Designing a small binder for a cyanobacterial PIN domain nuclease

The chosen site on this PIN domain nuclease mixes greasy helical surface with acidic and basic side chains, several of them on loops. A binder has to cover the nonpolar parts without leaving nearby charges stripped of water and unpaired. Every structure and binding outcome described here comes from a computer prediction, not a measurement.

Target sequence: MTATNRCFVDSNIWICAATESEDIPSDPRHEAARTLINQTKPHLSVQVMNEVSVNLLRKFKFTEGAIQTLVRSFYQKYVVCPLDEATLLAASVVRQRYNLSFWDSMIVSTALQHQCPILYTEDMAHGLLIHDVLTIVNPFKSLT

Starting binder, 80 residues: MSALEKLKEKVKEIAELYPENPFPPEEFFDLYEEEVKKGNKEEAKKILVAFYNAFSFPVFINGGDDEKVKKLFKEFMKLQ

The predicted pose of the binder on its target:
């Protein structure tokens, strides 16, 4: 089955989907993130899952019980991409060619390896095209 | 029935739809009540937001009615 809605979703988008703002209970970023996740076939890496977990524990008072449930739910509902040698080598290539940080290149290479046409994130240049096949998209760009 | 008891009943109802409960909600209720007794209204509200986030996200992921959870939370926050 081809997944026309395949995408890779970075940690900041997942955190928005997981959390409401204490100052604005109906945060449009929260709503947009949840809508995006519901309308697509999200992919993420173990690295992204770890970044989400650390943030929820440290900044949002999540308990370890909540984290355990989230890990199980991610593996059940989404595509959790493993790390392998091909990912590491591809990350090195894109890091060099596009001057990406070490960890951003890991996310980009994972998205490429799993044939995601879009990587949703706030932390890389919106509209950047990687290898003519992967577009970096900030889904919150229109919410300013 | 108090606003807190109404919240507990609705959380239990929703949790029964998802047998792999991510956490015992009693822990959050105990923390909330402790801060209310101390008069720490700002901290009590932070605990409610944390509870909503930790509970609603697994409901959302698993295709549950996270809008129902959100509405319940908003109603409870208006009473505070």

The binder's third helix lies across the site, flanked by contacts from a loop and the second and fourth helices. All changes are made in the binder. Each mutant is built on, and compared with, the baseline, meaning the best design so far.

Mutant 1. What do A54F and I61L do in the third helix? Result: Predicted affinity falls, and the baseline stays. Binder I61 rests against target S73, F74, K77 and Y78; leucine gains target L70 but loses F74 and K77. The bulkier binder residue 54 trades target F62 for A66. Either change could be spoiling the fit.

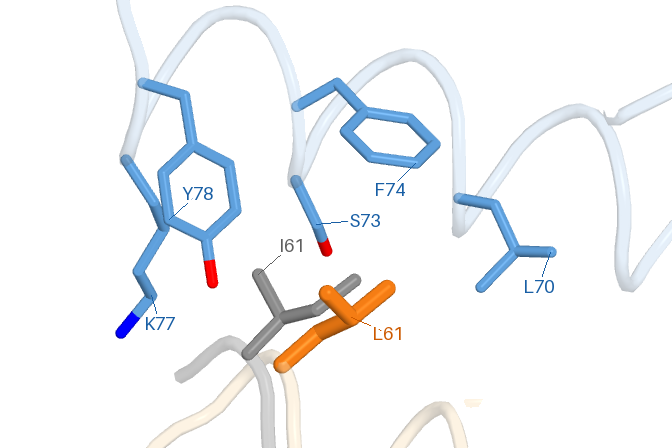
I61L beside target L70, S73, F74, K77 and Y78, with the old side chain gray, the new one orange and target residues blue. Here and below, any dashes link polar atoms that lie close in one sampled model; some don't hold up in repeat predictions, and the text doesn't count them.

Mutant 2. How does V49T fare? Result: It is predicted to be tolerated, with no real gain, and is not kept. Threonine, similar in shape to valine, still lies against target E22 and adds a hydrogen bond to its backbone. That bond may only repay the cost of taking the hydroxyl out of water.

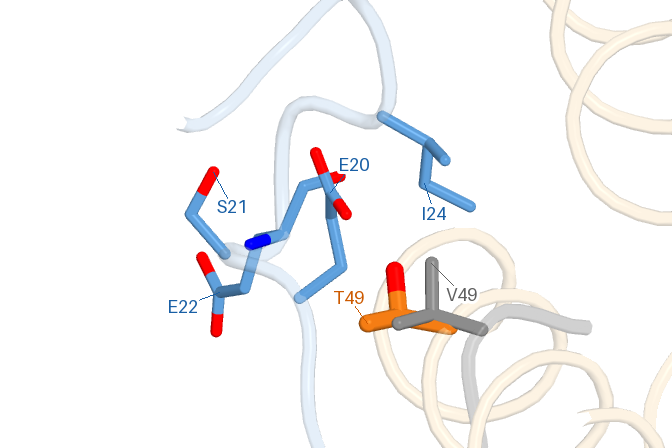
V49T with target E20, S21, E22 and I24.

Mutant 3. What follows from K45Y, K46A, A50G and F73R? Result: The set is predicted to be advantageous and becomes the baseline. Binder F73 had no steady partner, whereas arginine forms a salt bridge with target E20 and a hydrogen bond to the backbone of target S21. Binder Y45 now meets target E22, and A46 meets target K61 as G50 loosens from it. A positive charge plausibly suits this acidic loop, though the credit cannot be divided.

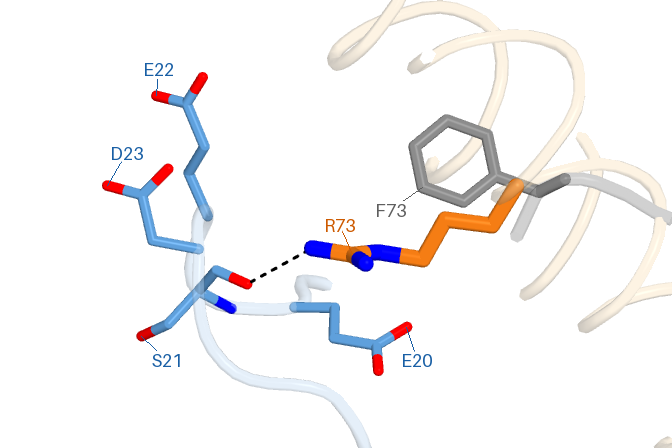
F73R with target E20, S21, E22 and D23.

Mutant 4. What about F23N, F60L, I61M and R73N? Result: Predicted affinity drops sharply, with no reliable binding pose, so the baseline stands. In the baseline, binder F60 covers target R34, I37 and N38, while I61 and R73 hold their own patches. Disturbing them together may remove too much support.

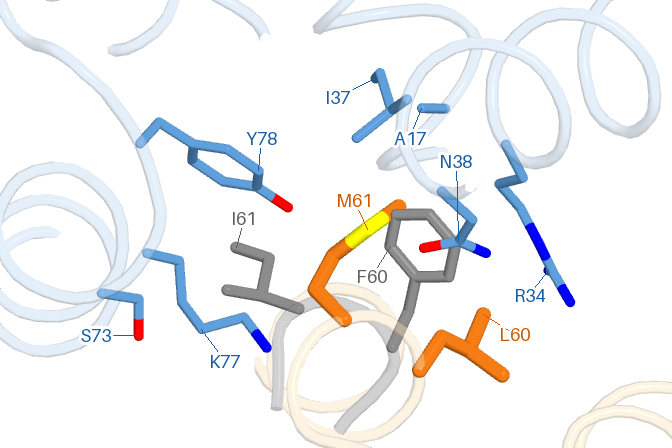
I61M and F60L with target A17, R34, I37, N38, S73, K77 and Y78.

Mutant 5. How do P22Y, E27K, E43I and A54G play out? Result: They are expected to hurt badly and are discarded. Binder E27 loses its hydrogen bond to target T63, and E43 its salt bridge to target K61. Glycine at binder 54 only grazes target F62 and may also weaken its helix. The losses cluster on one target loop, but no single culprit is identified.

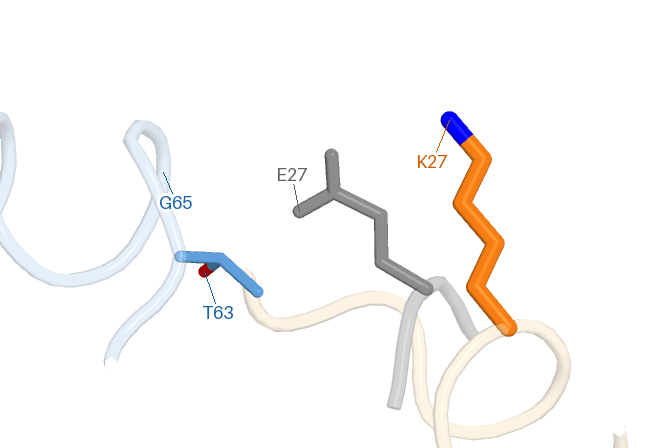
E27K with target T63 and G65.

Mutant 6. What is the effect of E13K, N21A, P25A and Y45W? Result: Predicted affinity holds about level, and none is carried forward. Binder positions 13 and 25 have no steady target contact, and 21 only brushes target T69 either way. Tryptophan at binder 45 still leans on target E22 and adds a hydrogen bond, suggesting either ring can serve.

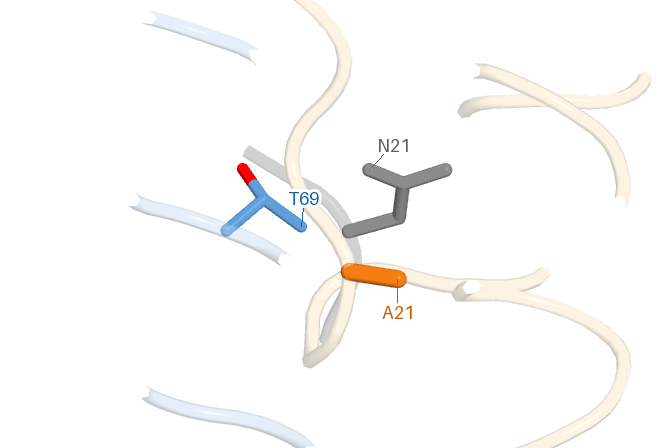
N21A with target T69.

Mutant 7. What happens with E43D and I61H? Result: The pair is predicted to be severely damaging and is dropped, with no dependable pose found. Aspartate keeps the charge but may be too short to reach target K61. Histidine brings a polar ring to the largely nonpolar spot beside target F74 and Y78. Either could be responsible.

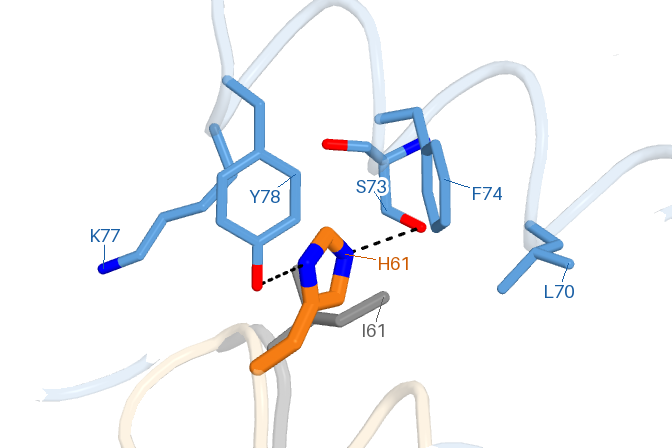
I61H with target L70, S73, F74, K77 and Y78.

Mutant 8. What does F57L do alone? Result: Predicted affinity decreases, so phenylalanine stays. Its ring touches target A17, A18, L70 and F74. Leucine keeps A18 and L70 and picks up target F62, but loses A17 and F74; binder S56 also loses its hydrogen bond to target R34. This pocket seems to need the ring's size and shape as well as its greasiness.

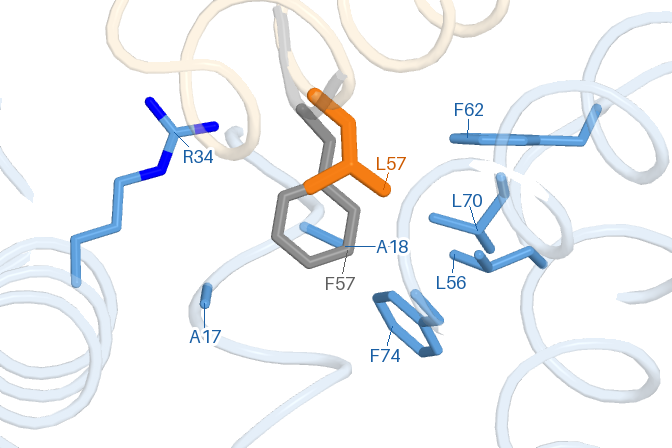
F57L with target A17, A18, R34, F62, L70 and F74.

Mutant 9. And F28Y with F57S? Result: Predicted affinity falls steeply, no credible pose emerges, and neither is kept. Serine would leave the pocket around binder 57 largely empty, consistent with the milder loss seen with leucine. The hydroxyl added at binder 28, beside target K61, F62 and T63, cannot be judged separately.

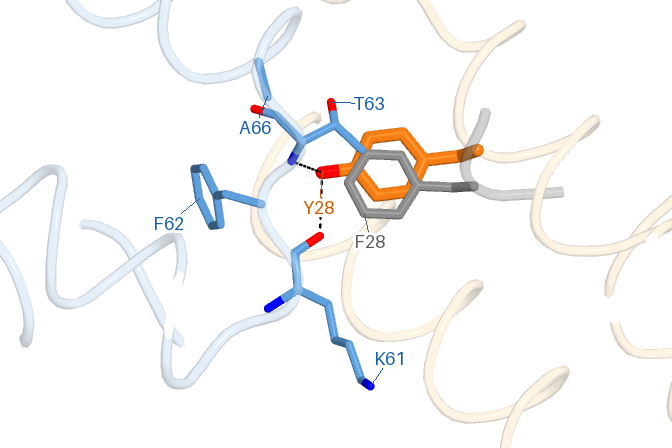
F28Y with target K61, F62, T63 and A66.

Mutant 10. How does the binder take F28L, F60Y, K70R and R73I? Result: The combination is expected to hurt greatly and, lacking a trustworthy pose, is set aside. Isoleucine cannot keep binder R73's salt bridge to target E20, leucine removes a ring from beside target F62, and tyrosine adds a hydroxyl near target I37. Their separate costs are unknown.

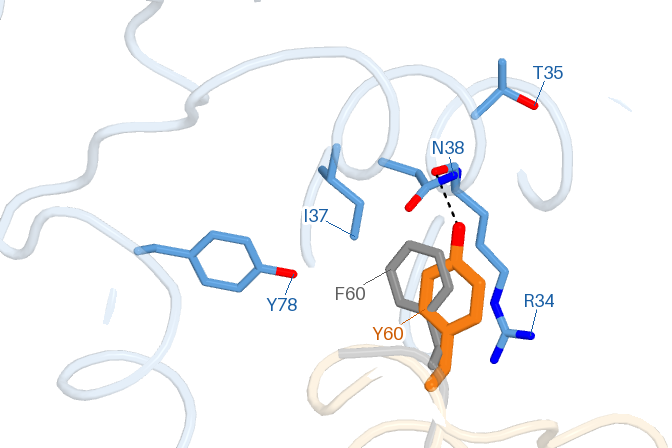
F60Y with target R34, T35, I37, N38 and Y78.

Mutant 11. What comes of P22N and D66V? Result: Predicted affinity rises, and both enter the baseline. Binder P22 only skimmed target T69; now binder N22 and N21 make backbone hydrogen bonds with it. Replacing proline frees a backbone NH and may let the loop settle. Binder V66 makes only glancing contact with target R34, but could also contribute.

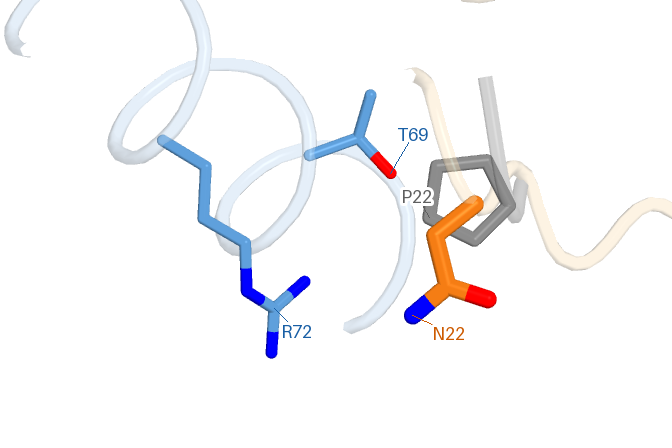
P22N with target T69 and R72.

Mutant 12. What does I61K do by itself? Result: It is predicted to be highly damaging, leaves no convincing pose, and is rejected. Lysine would put a charge against target F74 and Y78, close to the positive target K77. Together with the leucine, methionine and histidine mutants, which all carry other changes, this suggests a preference for isoleucine's nonpolar, branched shape.

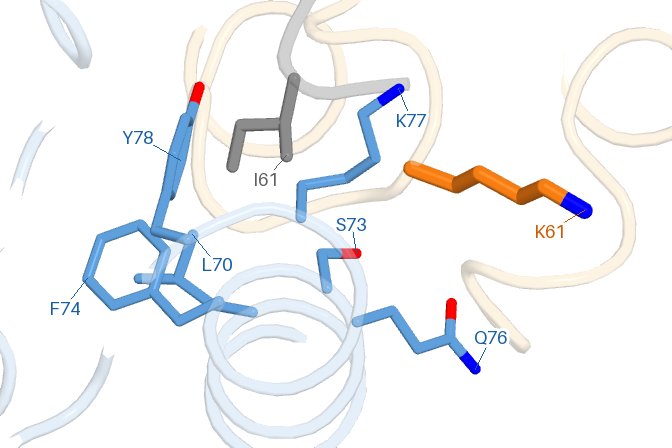
I61K, laid onto the earlier design's pose, with target L70, S73, F74, Q76, K77 and Y78.

Mutant 13. How does K74E fare in the fourth helix? Result: The charge reversal is predicted to be tolerated, and the baseline is unchanged. Neither side chain has a steady target contact, which probably explains the indifference.

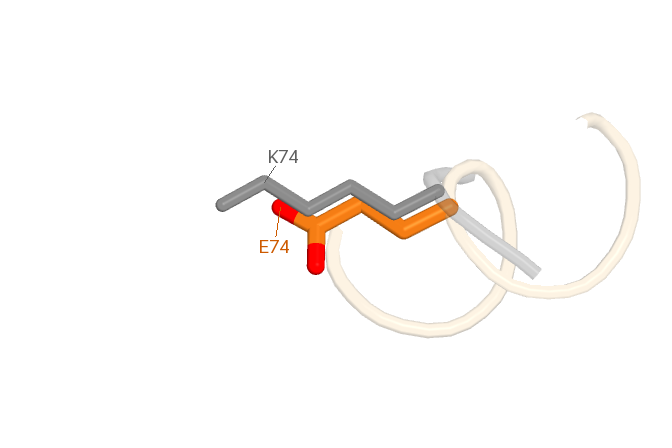
K74E, with no target residue close enough to draw.

Mutant 14. How does M77R fare in the same helix? Result: It is expected to help and joins the baseline. Neither methionine nor arginine holds a steady target contact here. Elsewhere, binder Y52 gains contact with target E20, while binder N62 loses a hydrogen bond to target S73. The contacts do not clearly explain the gain, though attraction toward the acidic loop is possible.

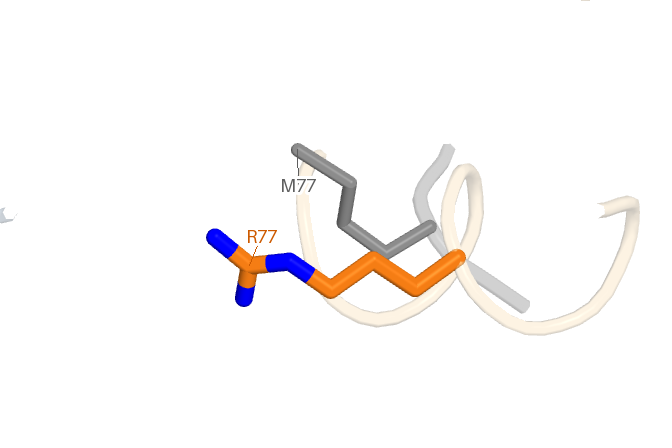
M77R, with no target residue near enough to show.

Mutant 15. What results from P24Y, F28L, F60R and R73K? Result: Predicted affinity decreases drastically, no pose is reliable, and the baseline remains. Arginine at binder 60 would face target R34, inviting repulsion. Binder 28 loses its ring beside target F62, and lysine may not reproduce binder R73's hold on target E20. Any of these, or the bulk added beside target G65, could matter.

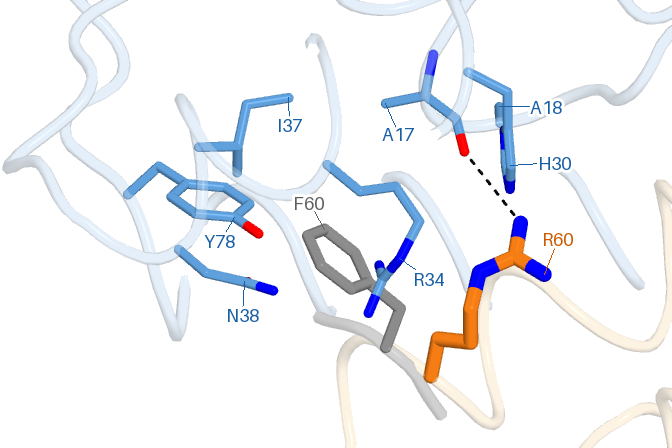
F60R with target A17, A18, H30, R34, I37, N38 and Y78.

Mutant 16. What do A15L, N21A, K74E and E75D bring? Result: Predicted affinity increases, and all are kept. Binder positions 15, 74 and 75 have no steady target contact, and 21 gives up its backbone hydrogen bond to target T69. Elsewhere, binder K70 gains a salt bridge with target E20, Y45 meets target E22, and N62 regains target S73. The benefit may be indirect and cannot be assigned to one change.

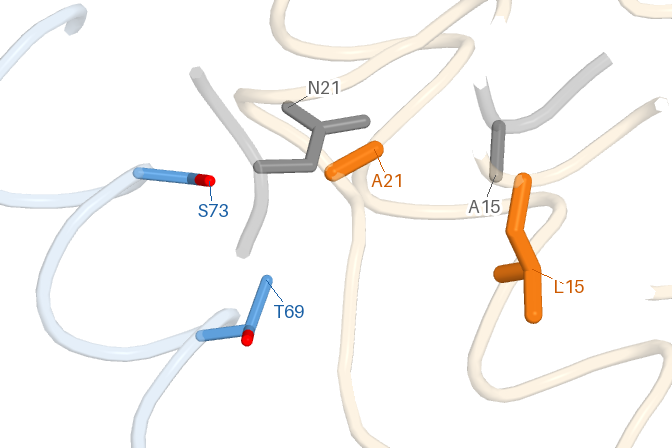
N21A and A15L with target T69 and S73.

Mutant 16 is the best design overall, predicted to bind far better than the start through a confidently modelled interface. It carries A15L, N21A, P22N, K45Y, K46A, A50G, D66V, F73R, K74E, E75D and M77R.

Final sequence: MSALEKLKEKVKEILELYPEANFPPEEFFDLYEEEVKKGNKEEAYAILVGFYNAFSFPVFINGGDVEKVKKLREDFRKLQ

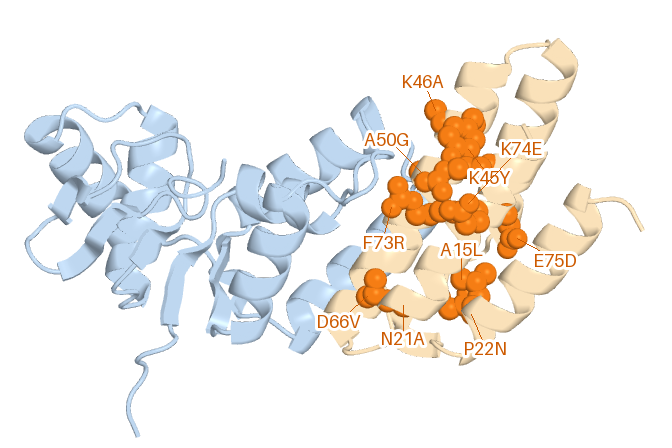
The whole final complex, with the target pale blue, the binder pale orange and side chains that differ from the start as orange spheres.

What does this target want? The predictions favor a nonpolar core on the binder's third helix: phenylalanine at 57 against target A17, A18, L70 and F74, and isoleucine at 61 against target F74 and Y78. Single changes support both. They also favor keeping binder F60 over target I37 and F28 beside target F62, although these are only altered alongside other residues.

Around that core, the predictions favor complementary polar groups. In the final model, binder K70, R73 and R77 form salt bridges with the target's acidic E20 or E22, and binder Y45 and Y52 add hydrogen bonds there. Binder E43 pairs with target K61, and the backbone of binder N22 bonds to target T69. Binder 49 accepts valine or threonine, and 74 either charge. The changes to avoid, by these predictions, are shrinking binder 57, putting charge or polarity at 61, and stripping several of the surrounding contacts at once.